# Nanobody design against a Rhodobacterales HPt domain protein

An aspartate stands out on this helical site, a charged side chain beside a stretch of leucine, valine and phenylalanine. The target is an HPt domain-containing protein from Rhodobacterales, possibly one domain of it, and the binder is a nanobody. Every structure here is computed, and every outcome reflects a prediction of the interface, not a measurement.

Target sequence: MIDWTKVTELADDIGHDSLEEVLDLFLQDVETAMQTIALAEDLEAALHFVKGCALNLGFAAFADLCSEGEARAARGDPDSVDIAGLARAYRESRDLFLSEYRARLAA

Starting nanobody: QWQLVESGGGLVQAGGSLRLSCTASGFILSSSLVGWYRQTAGNEREWVAFISFFGSTAYADSVKGRFTISRDNAKNTVYLQMNSLKPEDTAVYYCAARNADTGKISWGQGTPVTVSS

Modelled complex:
């Protein structure tokens, strides 16, 4: 489930003309971060960053998983963070987002 | 208290270059979506460029290939390098930062740029 009210709030804040470009920026950021997250020296900071992008995209379920991982890293337990599960959750959210966004543009 | 301060504007001949700076105090720019906008008299502000948290950039079509946005985290500063300037680039340029967690936006005061023909 994508929280499209977050996307609407973003568009209102930055200007509707720039929305698609900014959404692409956030997708690029998450994908870059996820490619290197297993090597991150500060996993808490990396997950906090990815959570921020996820919230702006309306990826609520993915953002919750990022927040849980951030908390685990903050407690000194970074090895307990399920990196593979996070990557899967991102891909599921991204695929759903792109499918719904195309449908919204076609309507 | 959160403040953004732009600098680097001025008068320049067509074909010239300027570099705008946007420095934040009271918050960290690397945790914000940062954008440059411009406004001409009687018109709404239009977006020019964005830089995201990880450094991904986007540009309006009218400035692609001529303008470059960048960030120096050590100086808490975002730059807009403007090359090959045209008279239609004449505007007041504003820096804005949007916090990813809260959605709060801070705006600078604006720095005027005039490009003479």
């Amino acid at each position: 489930m994508i929280d499209w009210t977050k996307v609407t709030e973003l568009a209102d804040d930055i200007g509707h003309d720039s929305l698609e470009e900014v959404l692409d920026l956030f997708l690029q950021d998450v994908e870059t971060a996820m490619q290197t997250i297993a090597l991150a020296e500060d996993l808490e900071a990396a997950l906090h960053f990815v959570k921020g992008c996820a919230l702006n995209l309306g990826f609520a379920a993915f953002a919750d998983l990022c927040s849980e991982g951030e908390a685990r890293a903050a407690r000194g337990d970074p090895d307990s963070v399920d990196i593979a599960g996070l990557a899967r959750a991102y891909r599921e959210s991204r695929d759903l987002f792109l499918s719904e966004y195309r449908a919204r543009l076609a309507a | 208290q959160w403040q953004l301060v732009e600098s680097g504007g001025g008068l320049v001949q067509a074909g010239g270059s300027l570099r705008l700076s946007c420095t934040a105090s009271g918050f960290i720019l690397s945790s914000s979506l940062v954008g440059w906008y411009r406004q001409t008299a009687g018109n709404e502000r239009e977006w020019v460029a964005f830089i995201s948290f990880f450094g991904s950039t986007a540009y309006a079509d009218s400035v692609k290939g001529r303008f470059t946005i960048s960030r120096d985290n050590a100086k808490n500063t975002v730059y807009l390098q403007m090359n090959s300037l045209k008279p239609e680039d004449t505007a007041v340029y504003y820096c804005a930062a949007r916090n990813a967690d809260t959605g709060k936006i801070s705006w600078g005061q604006g720095t005027p740029v005039t490009v003479s023909s």

Numbering is sequential along each chain and follows no antibody scheme. At the start, the binder's CDR2 surrounds that aspartate, target Asp29, while its framework lies against target Ile14 through Glu21 and its CDR3 reaches target Asp13 and Asn56. Each round makes replacements in the parent, the best design so far.

## Round 1: Phe53Val and Phe54Asn

Together, Phe53Val and Phe54Asn are predicted to be harmful. Both positions still touch target Phe49, but their backbone hydrogen bonds to target Asp29 disappear, along with their packing against target Phe26, Thr32, Ala33 and Cys53. The smaller side chains probably cover too little nonpolar surface, though neither can be blamed alone. The parent stays.

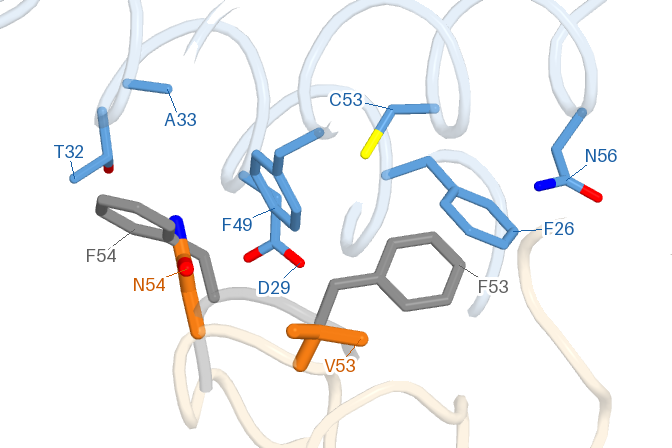
Phe53Val and Phe54Asn near target Phe26, Asp29 and Phe49, with old side chains gray, new ones orange and target residues blue. Each close-up shows one of several predicted models, with close polar atoms joined by dashes; the text counts only contacts that most of the models share.

## Round 2: Ile105Arg

Ile105Arg is predicted to be harmful and is dropped. Packing against target Asp13 becomes a salt bridge, but the nanobody shifts, and binder Tyr37 loses its hydrogen bond to the backbone of target Ile14. The charge pair apparently does not repay the disturbance to the framework contacts.

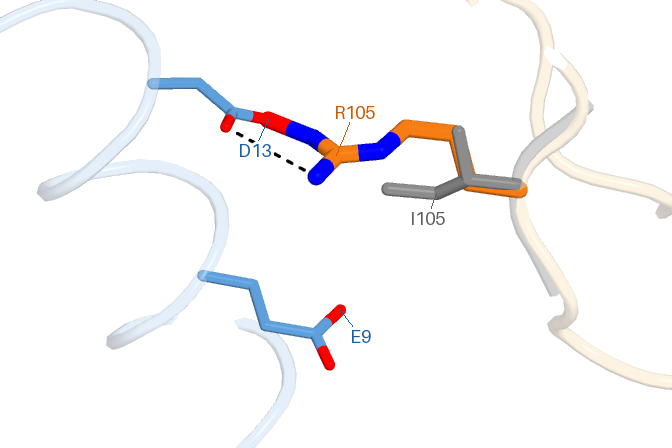
Ile105Arg near target Glu9 and Asp13, with the old binder superimposed on the new pose.

## Round 3: Ser56His

Ser56His is predicted to be helpful and enters the parent. Serine touches target Leu25 and hydrogen-bonds to target Asp29. Histidine instead bonds to target Gln28 and Thr32 while resting against Gln28 and Asp29. Its longer reach and polar ring seem to suit this polar stretch of helix.

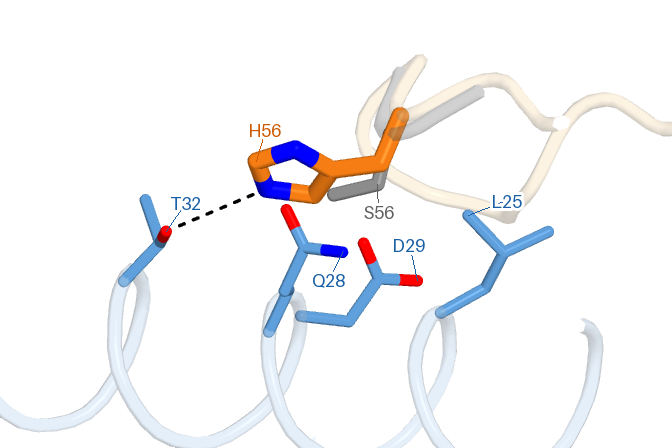
Ser56His with target Leu25, Gln28, Asp29 and Thr32.

## Round 4: Thr57Ile and Ile105Tyr

The pairing of Thr57Ile with Ile105Tyr is predicted to be harmful, so neither is kept. Binder position 57 only grazes target Leu25 either way. The new tyrosine adds contact with target Ile14, but binder Tyr37 stops packing there and binder Trp47 leaves target Asp17. The ring may crowd the framework, although its effect is not isolated.

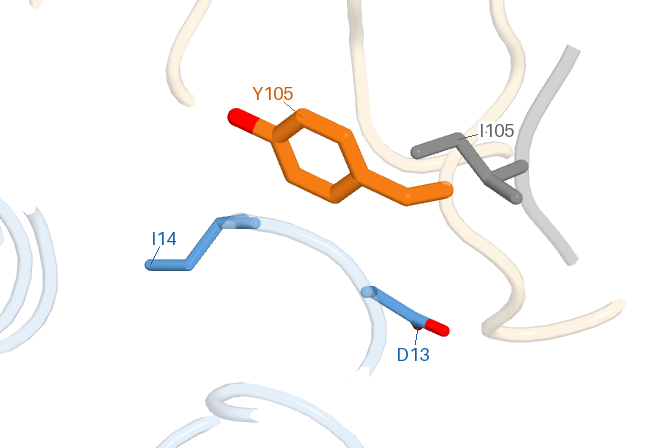
Ile105Tyr beside target Asp13 and Ile14.

## Round 5: Phe54Leu

Phe54Leu is predicted to be helpful and is carried forward. Leucine keeps the packing against target Asp29 and Phe49, trades target Ala33 for Thr32, and restores a backbone hydrogen bond to Asp29 that the parent lacks. A smaller hydrophobic side chain may let the loop settle more comfortably.

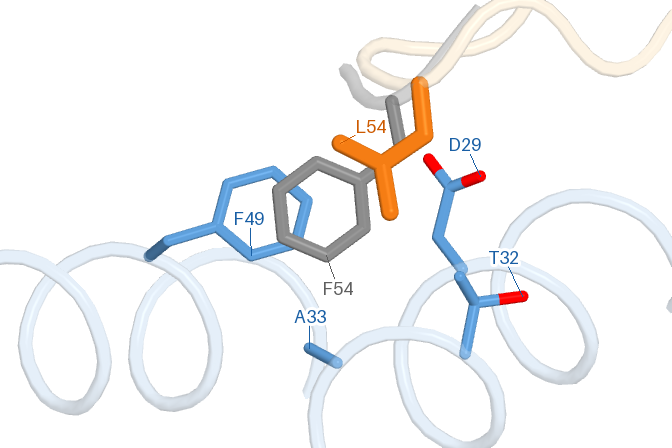
Phe54Leu among target Asp29, Thr32, Ala33 and Phe49.

## Round 6: Arg98Tyr

The replacement Arg98Tyr is predicted to be helpful, and the parent takes it up. The salt bridge to target Asp13 goes, but tyrosine keeps a hydrogen bond to target Asn56 and lies against target Leu10, Asp13, Phe26 and Asn56. Binder Ala100 also gains a backbone hydrogen bond to that asparagine. A ring with a polar tip seems to fit this partly nonpolar patch better than a flexible charge.

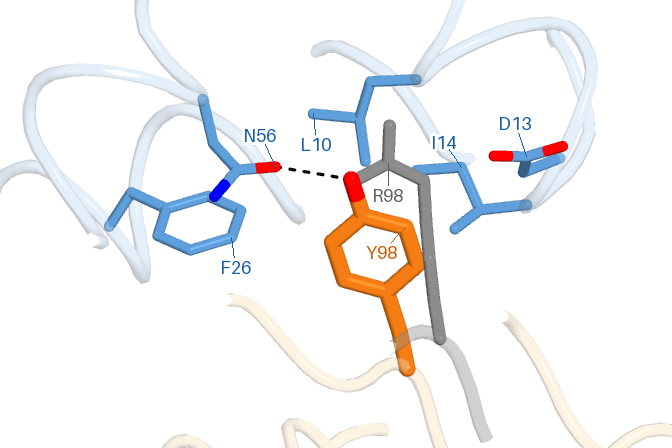
Arg98Tyr with target Leu10, Asp13, Phe26 and Asn56.

## Round 7: Phe50Leu

Phe50Leu is predicted to be very harmful, and the parent stands. Leucine still meets target Val22 and Leu25 but exchanges target Ser18 for Glu21. Binder Tyr37 switches its hydrogen bond from the backbone of target Ile14 to target Ser18. The broad phenyl ring may be what seats this face of the nanobody.

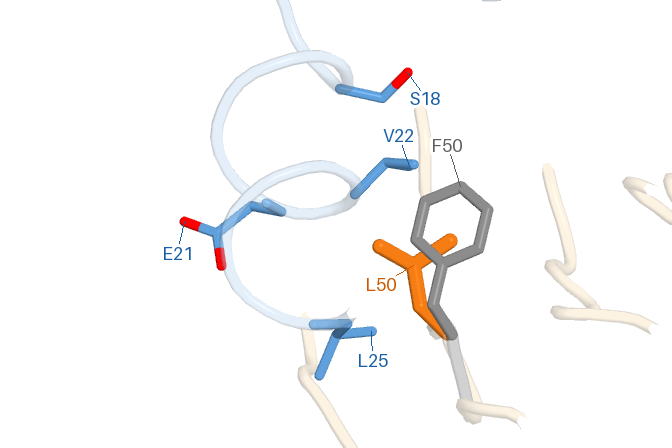
Phe50Leu facing target Ser18, Glu21, Val22 and Leu25.

## Round 8: Leu54Tyr

Leu54Tyr is predicted to be harmful, so leucine remains. Tyrosine retains leucine's contacts and adds target Ala33, while binder Leu33 loses target Leu25. These contacts do not clearly explain the result, but leucine has now outperformed both aromatic residues at this position.

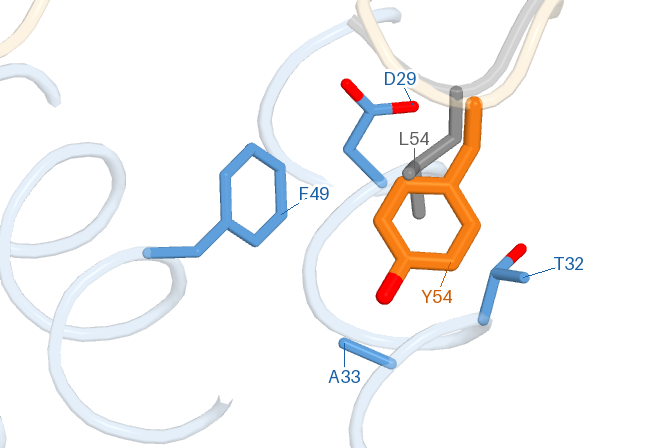
Leu54Tyr among target Asp29, Thr32, Ala33 and Phe49.

## Round 9: Leu33Phe and Leu54Phe

Combining Leu33Phe and Leu54Phe is predicted to be very harmful, and both are discarded. Binder Phe33 leaves target Val22 and Leu25 for Asp29, Phe49 and Cys53, keeping target Phe26, and binder Trp47 and Phe50 lose some packing. Binder Phe54 adds target Ala33 but reverses an earlier helpful replacement. Excess bulk at binder position 33 is plausible, though it cannot be assigned the whole loss.

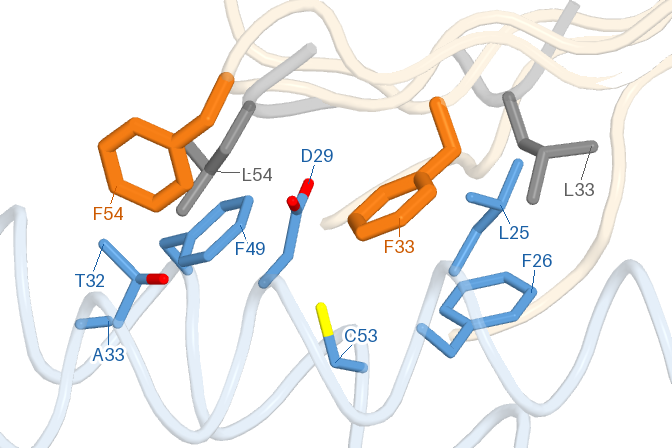
Leu33Phe and Leu54Phe near target Leu25, Phe26, Asp29 and Phe49.

## Round 10: Ala100Pro

Ala100Pro is predicted to be harmful and is not kept. The backbone hydrogen bond to target Asn56 survives, but binder Leu33 loses target Leu25 and binder Ile105 loses target Ile14. Nothing local accounts for the loss; proline may constrain CDR3 unfavorably.

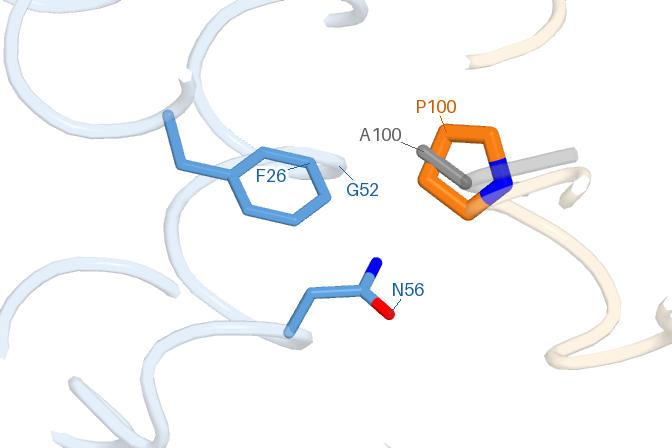
Ala100Pro beside target Phe26, Gly52 and Asn56.

## Round 11: Leu33Ile and Thr57Ser

Leu33Ile with Thr57Ser is predicted to be very harmful, leaving the parent unchanged. Isoleucine touches target Phe26 but misses Val22 and Leu25, and binder Tyr98 stops packing against target Asn56. Binder position 57 stays at the margin. Branching close to the backbone may keep isoleucine from filling leucine's space, though the replacements are not tested separately.

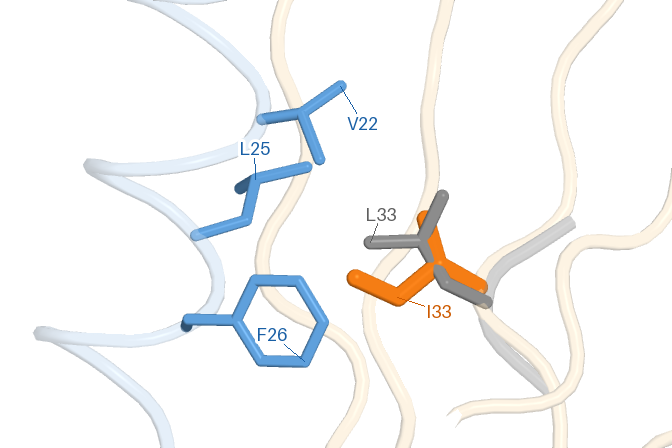
Leu33Ile facing target Val22, Leu25 and Phe26.

## Round 12: Phe53Pro and Ala100Leu

Together, Phe53Pro and Ala100Leu are predicted to be helpful, and both join the parent. Proline gives up target Phe26 and Asp29, keeping only Phe49. Leucine now covers target Phe26, Gly52 and Cys53 and preserves the backbone hydrogen bond to target Asn56. CDR3 appears to take over nonpolar surface that CDR2 vacates, but the credit belongs to the pair.

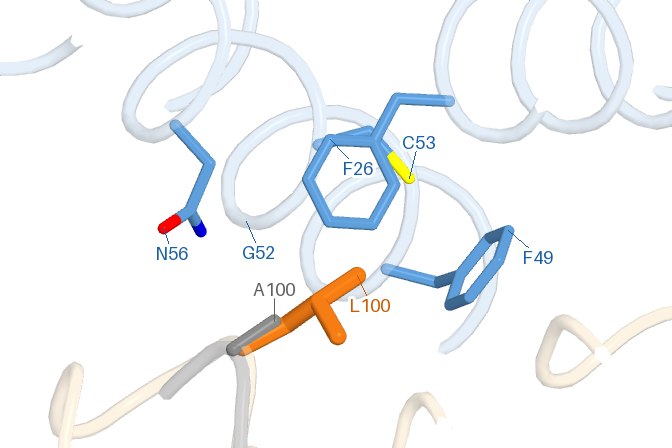
Ala100Leu with target Phe26, Gly52, Cys53 and Asn56.

## Round 13: Thr57Leu

Thr57Leu is predicted to be harmless but brings no gain, so threonine stays. Either side chain only brushes target Leu25, which probably explains the indifference. A new hydrogen bond from binder Trp47 to the backbone of target Asp17 makes no evident difference.

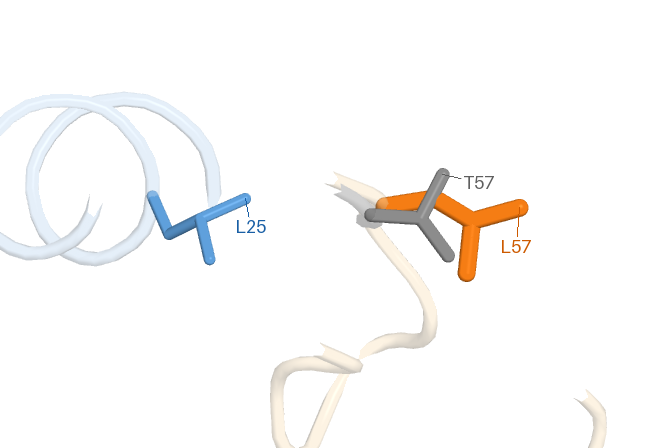
Thr57Leu near target Leu25.

## Round 14: Gly103Arg

The predicted effect of Gly103Arg is neutral, and it is not adopted. Glycine hardly reaches the target, whereas arginine forms a salt bridge with target Glu9 and hydrogen bonds to target Asn56 and the backbone of target Lys6. The cost of ordering and desolvating a long charged side chain may cancel those gains.

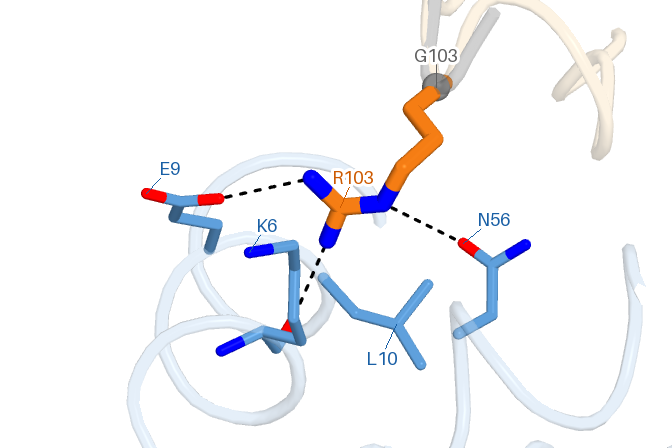
Gly103Arg with target Lys6, Glu9 and Asn56.

## Round 15: Pro53Arg

Pro53Arg is predicted to be harmless, with no advantage over the parent, which stays. Arginine keeps the contact with target Phe49 and hydrogen-bonds to that residue's backbone. Its own backbone bonds to target Asp29 as binder Leu54 loses the equivalent bond, so the exchange looks roughly even.

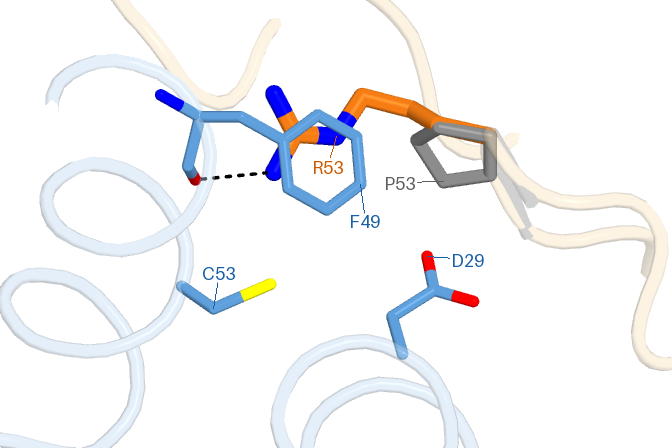
Pro53Arg beside target Asp29, Phe49 and Cys53.

## Round 16: Asp101Ala

Asp101Ala is predicted to be harmless, though no better, and aspartate is retained. Alanine gives up the hydrogen bond and nearly all contact with target His48, which suggests that this interaction contributes little.

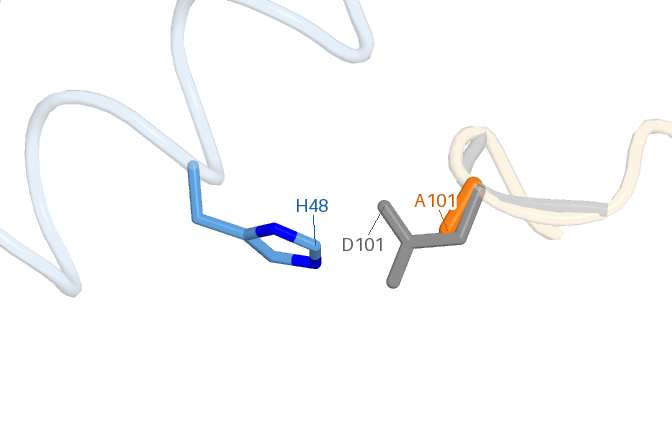
Asp101Ala next to target His48.

## Round 17: His56Ser and Tyr98Ile

The combination of His56Ser and Tyr98Ile is predicted to be harmful and is set aside. Serine keeps a hydrogen bond to target Gln28 but not to Thr32. Isoleucine touches target Leu10 and Ile14 but loses Asp13, Phe26 and Asn56. Each replacement removes a ring that both packs and hydrogen-bonds, so either or both may be responsible.

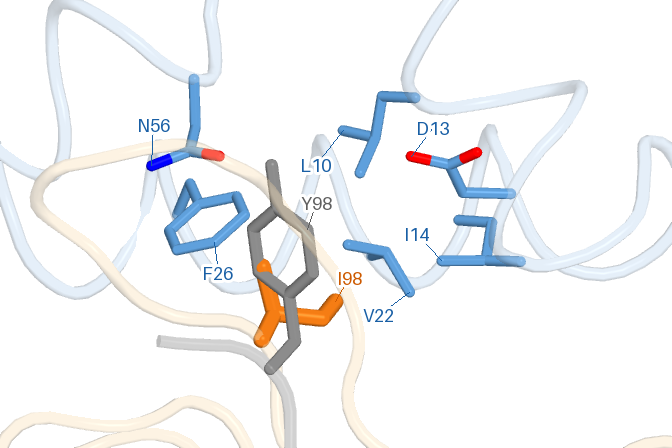
Tyr98Ile with target Leu10, Ile14, Phe26 and Asn56.

## Round 18: Ser52Phe

Ser52Phe is predicted to be very harmful, so serine stays. The hydrogen bond to target Asp29 gives way to packing against target Val22, Leu25, Phe26 and Asp29. Meanwhile binder Leu33 and Tyr98 lose target Phe26, and binder Leu100 loses target Cys53. The ring probably displaces its neighbors while depriving the aspartate of a polar partner.

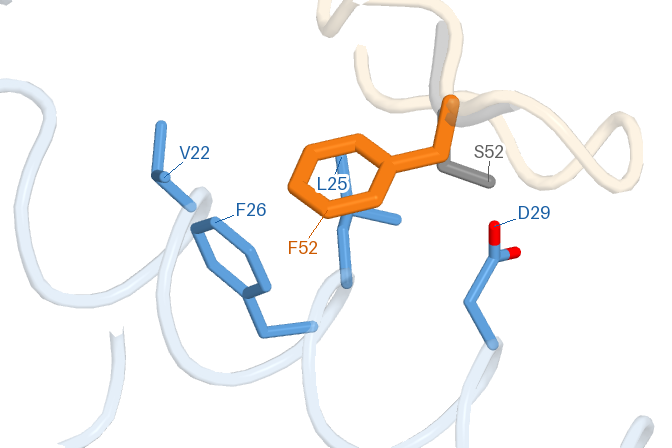
Ser52Phe among target Val22, Leu25, Phe26 and Asp29.

## Round 19: Ala58Lys

Ala58Lys is predicted to be harmless without improving on the parent, and is left out. Lysine keeps the contact with target Leu25 and adds salt bridges to target Glu21 and Asp24, while binder His56 trades its hydrogen bond to target Gln28 for one to Asp29. Competition from water may leave the new charge pairs with little net value.

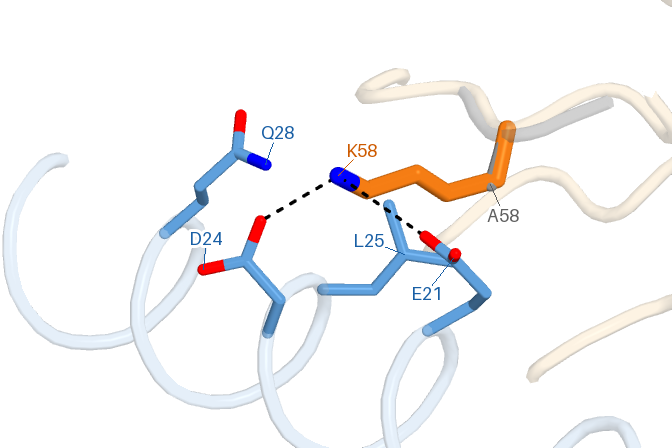
Ala58Lys near target Glu21, Asp24, Leu25 and Gln28.

## The resulting design: Phe53Pro, Phe54Leu, Ser56His, Arg98Tyr and Ala100Leu

The best design is the parent formed in round 12. It is predicted to be far better than the starting nanobody, and its interface is modelled with confidence.

Final sequence: QWQLVESGGGLVQAGGSLRLSCTASGFILSSSLVGWYRQTAGNEREWVAFISPLGHTAYADSVKGRFTISRDNAKNTVYLQMNSLKPEDTAVYYCAAYNLDTGKISWGQGTPVTVSS

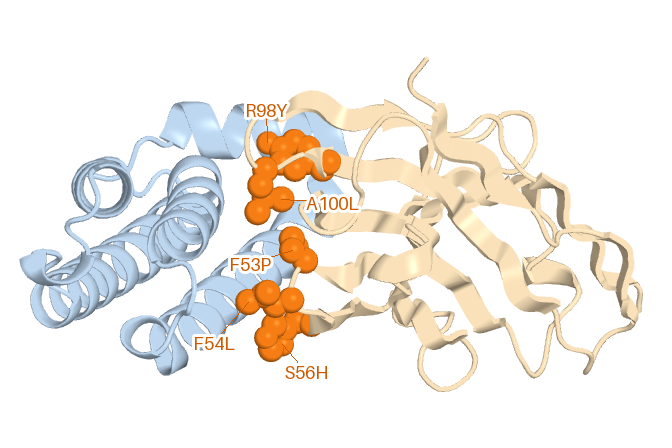
The whole final complex, with the target pale blue, the binder pale orange and side chains that differ from the start as orange spheres.

## What this target wants from a binder

The predictions favor closely fitted hydrophobic cover over target Val22, Leu25, Phe26 and Phe49. On the binder, that means phenylalanine over leucine at 50, leucine over an aromatic residue at 54, and tyrosine at 98, where it links target Phe26 and Asn56. Binder Leu33, and Leu100 alongside Pro53, are also favored, though on evidence from paired replacements.

Around target Asp29, they favor polar partners: a small serine at binder position 52, a CDR2 backbone hydrogen bond, and histidine at binder position 56 to reach target Gln28 and Thr32. Binder Tyr37 and Trp47 cover the other end of the site, and both rounds that break the Tyr37 hydrogen bond to target Ile14 are predicted to be harmful.

The predictions argue against a bulky ring at binder position 52, proline at 100 and arginine at 105, and less certainly against phenylalanine or isoleucine at 33 and tyrosine at 105. Binder positions 53, 57, 58, 101 and 103 each tolerate the replacement tried there alone. No added salt bridge brings a predicted gain, so new contacts appear to matter less than preserving the fit at the center of the site.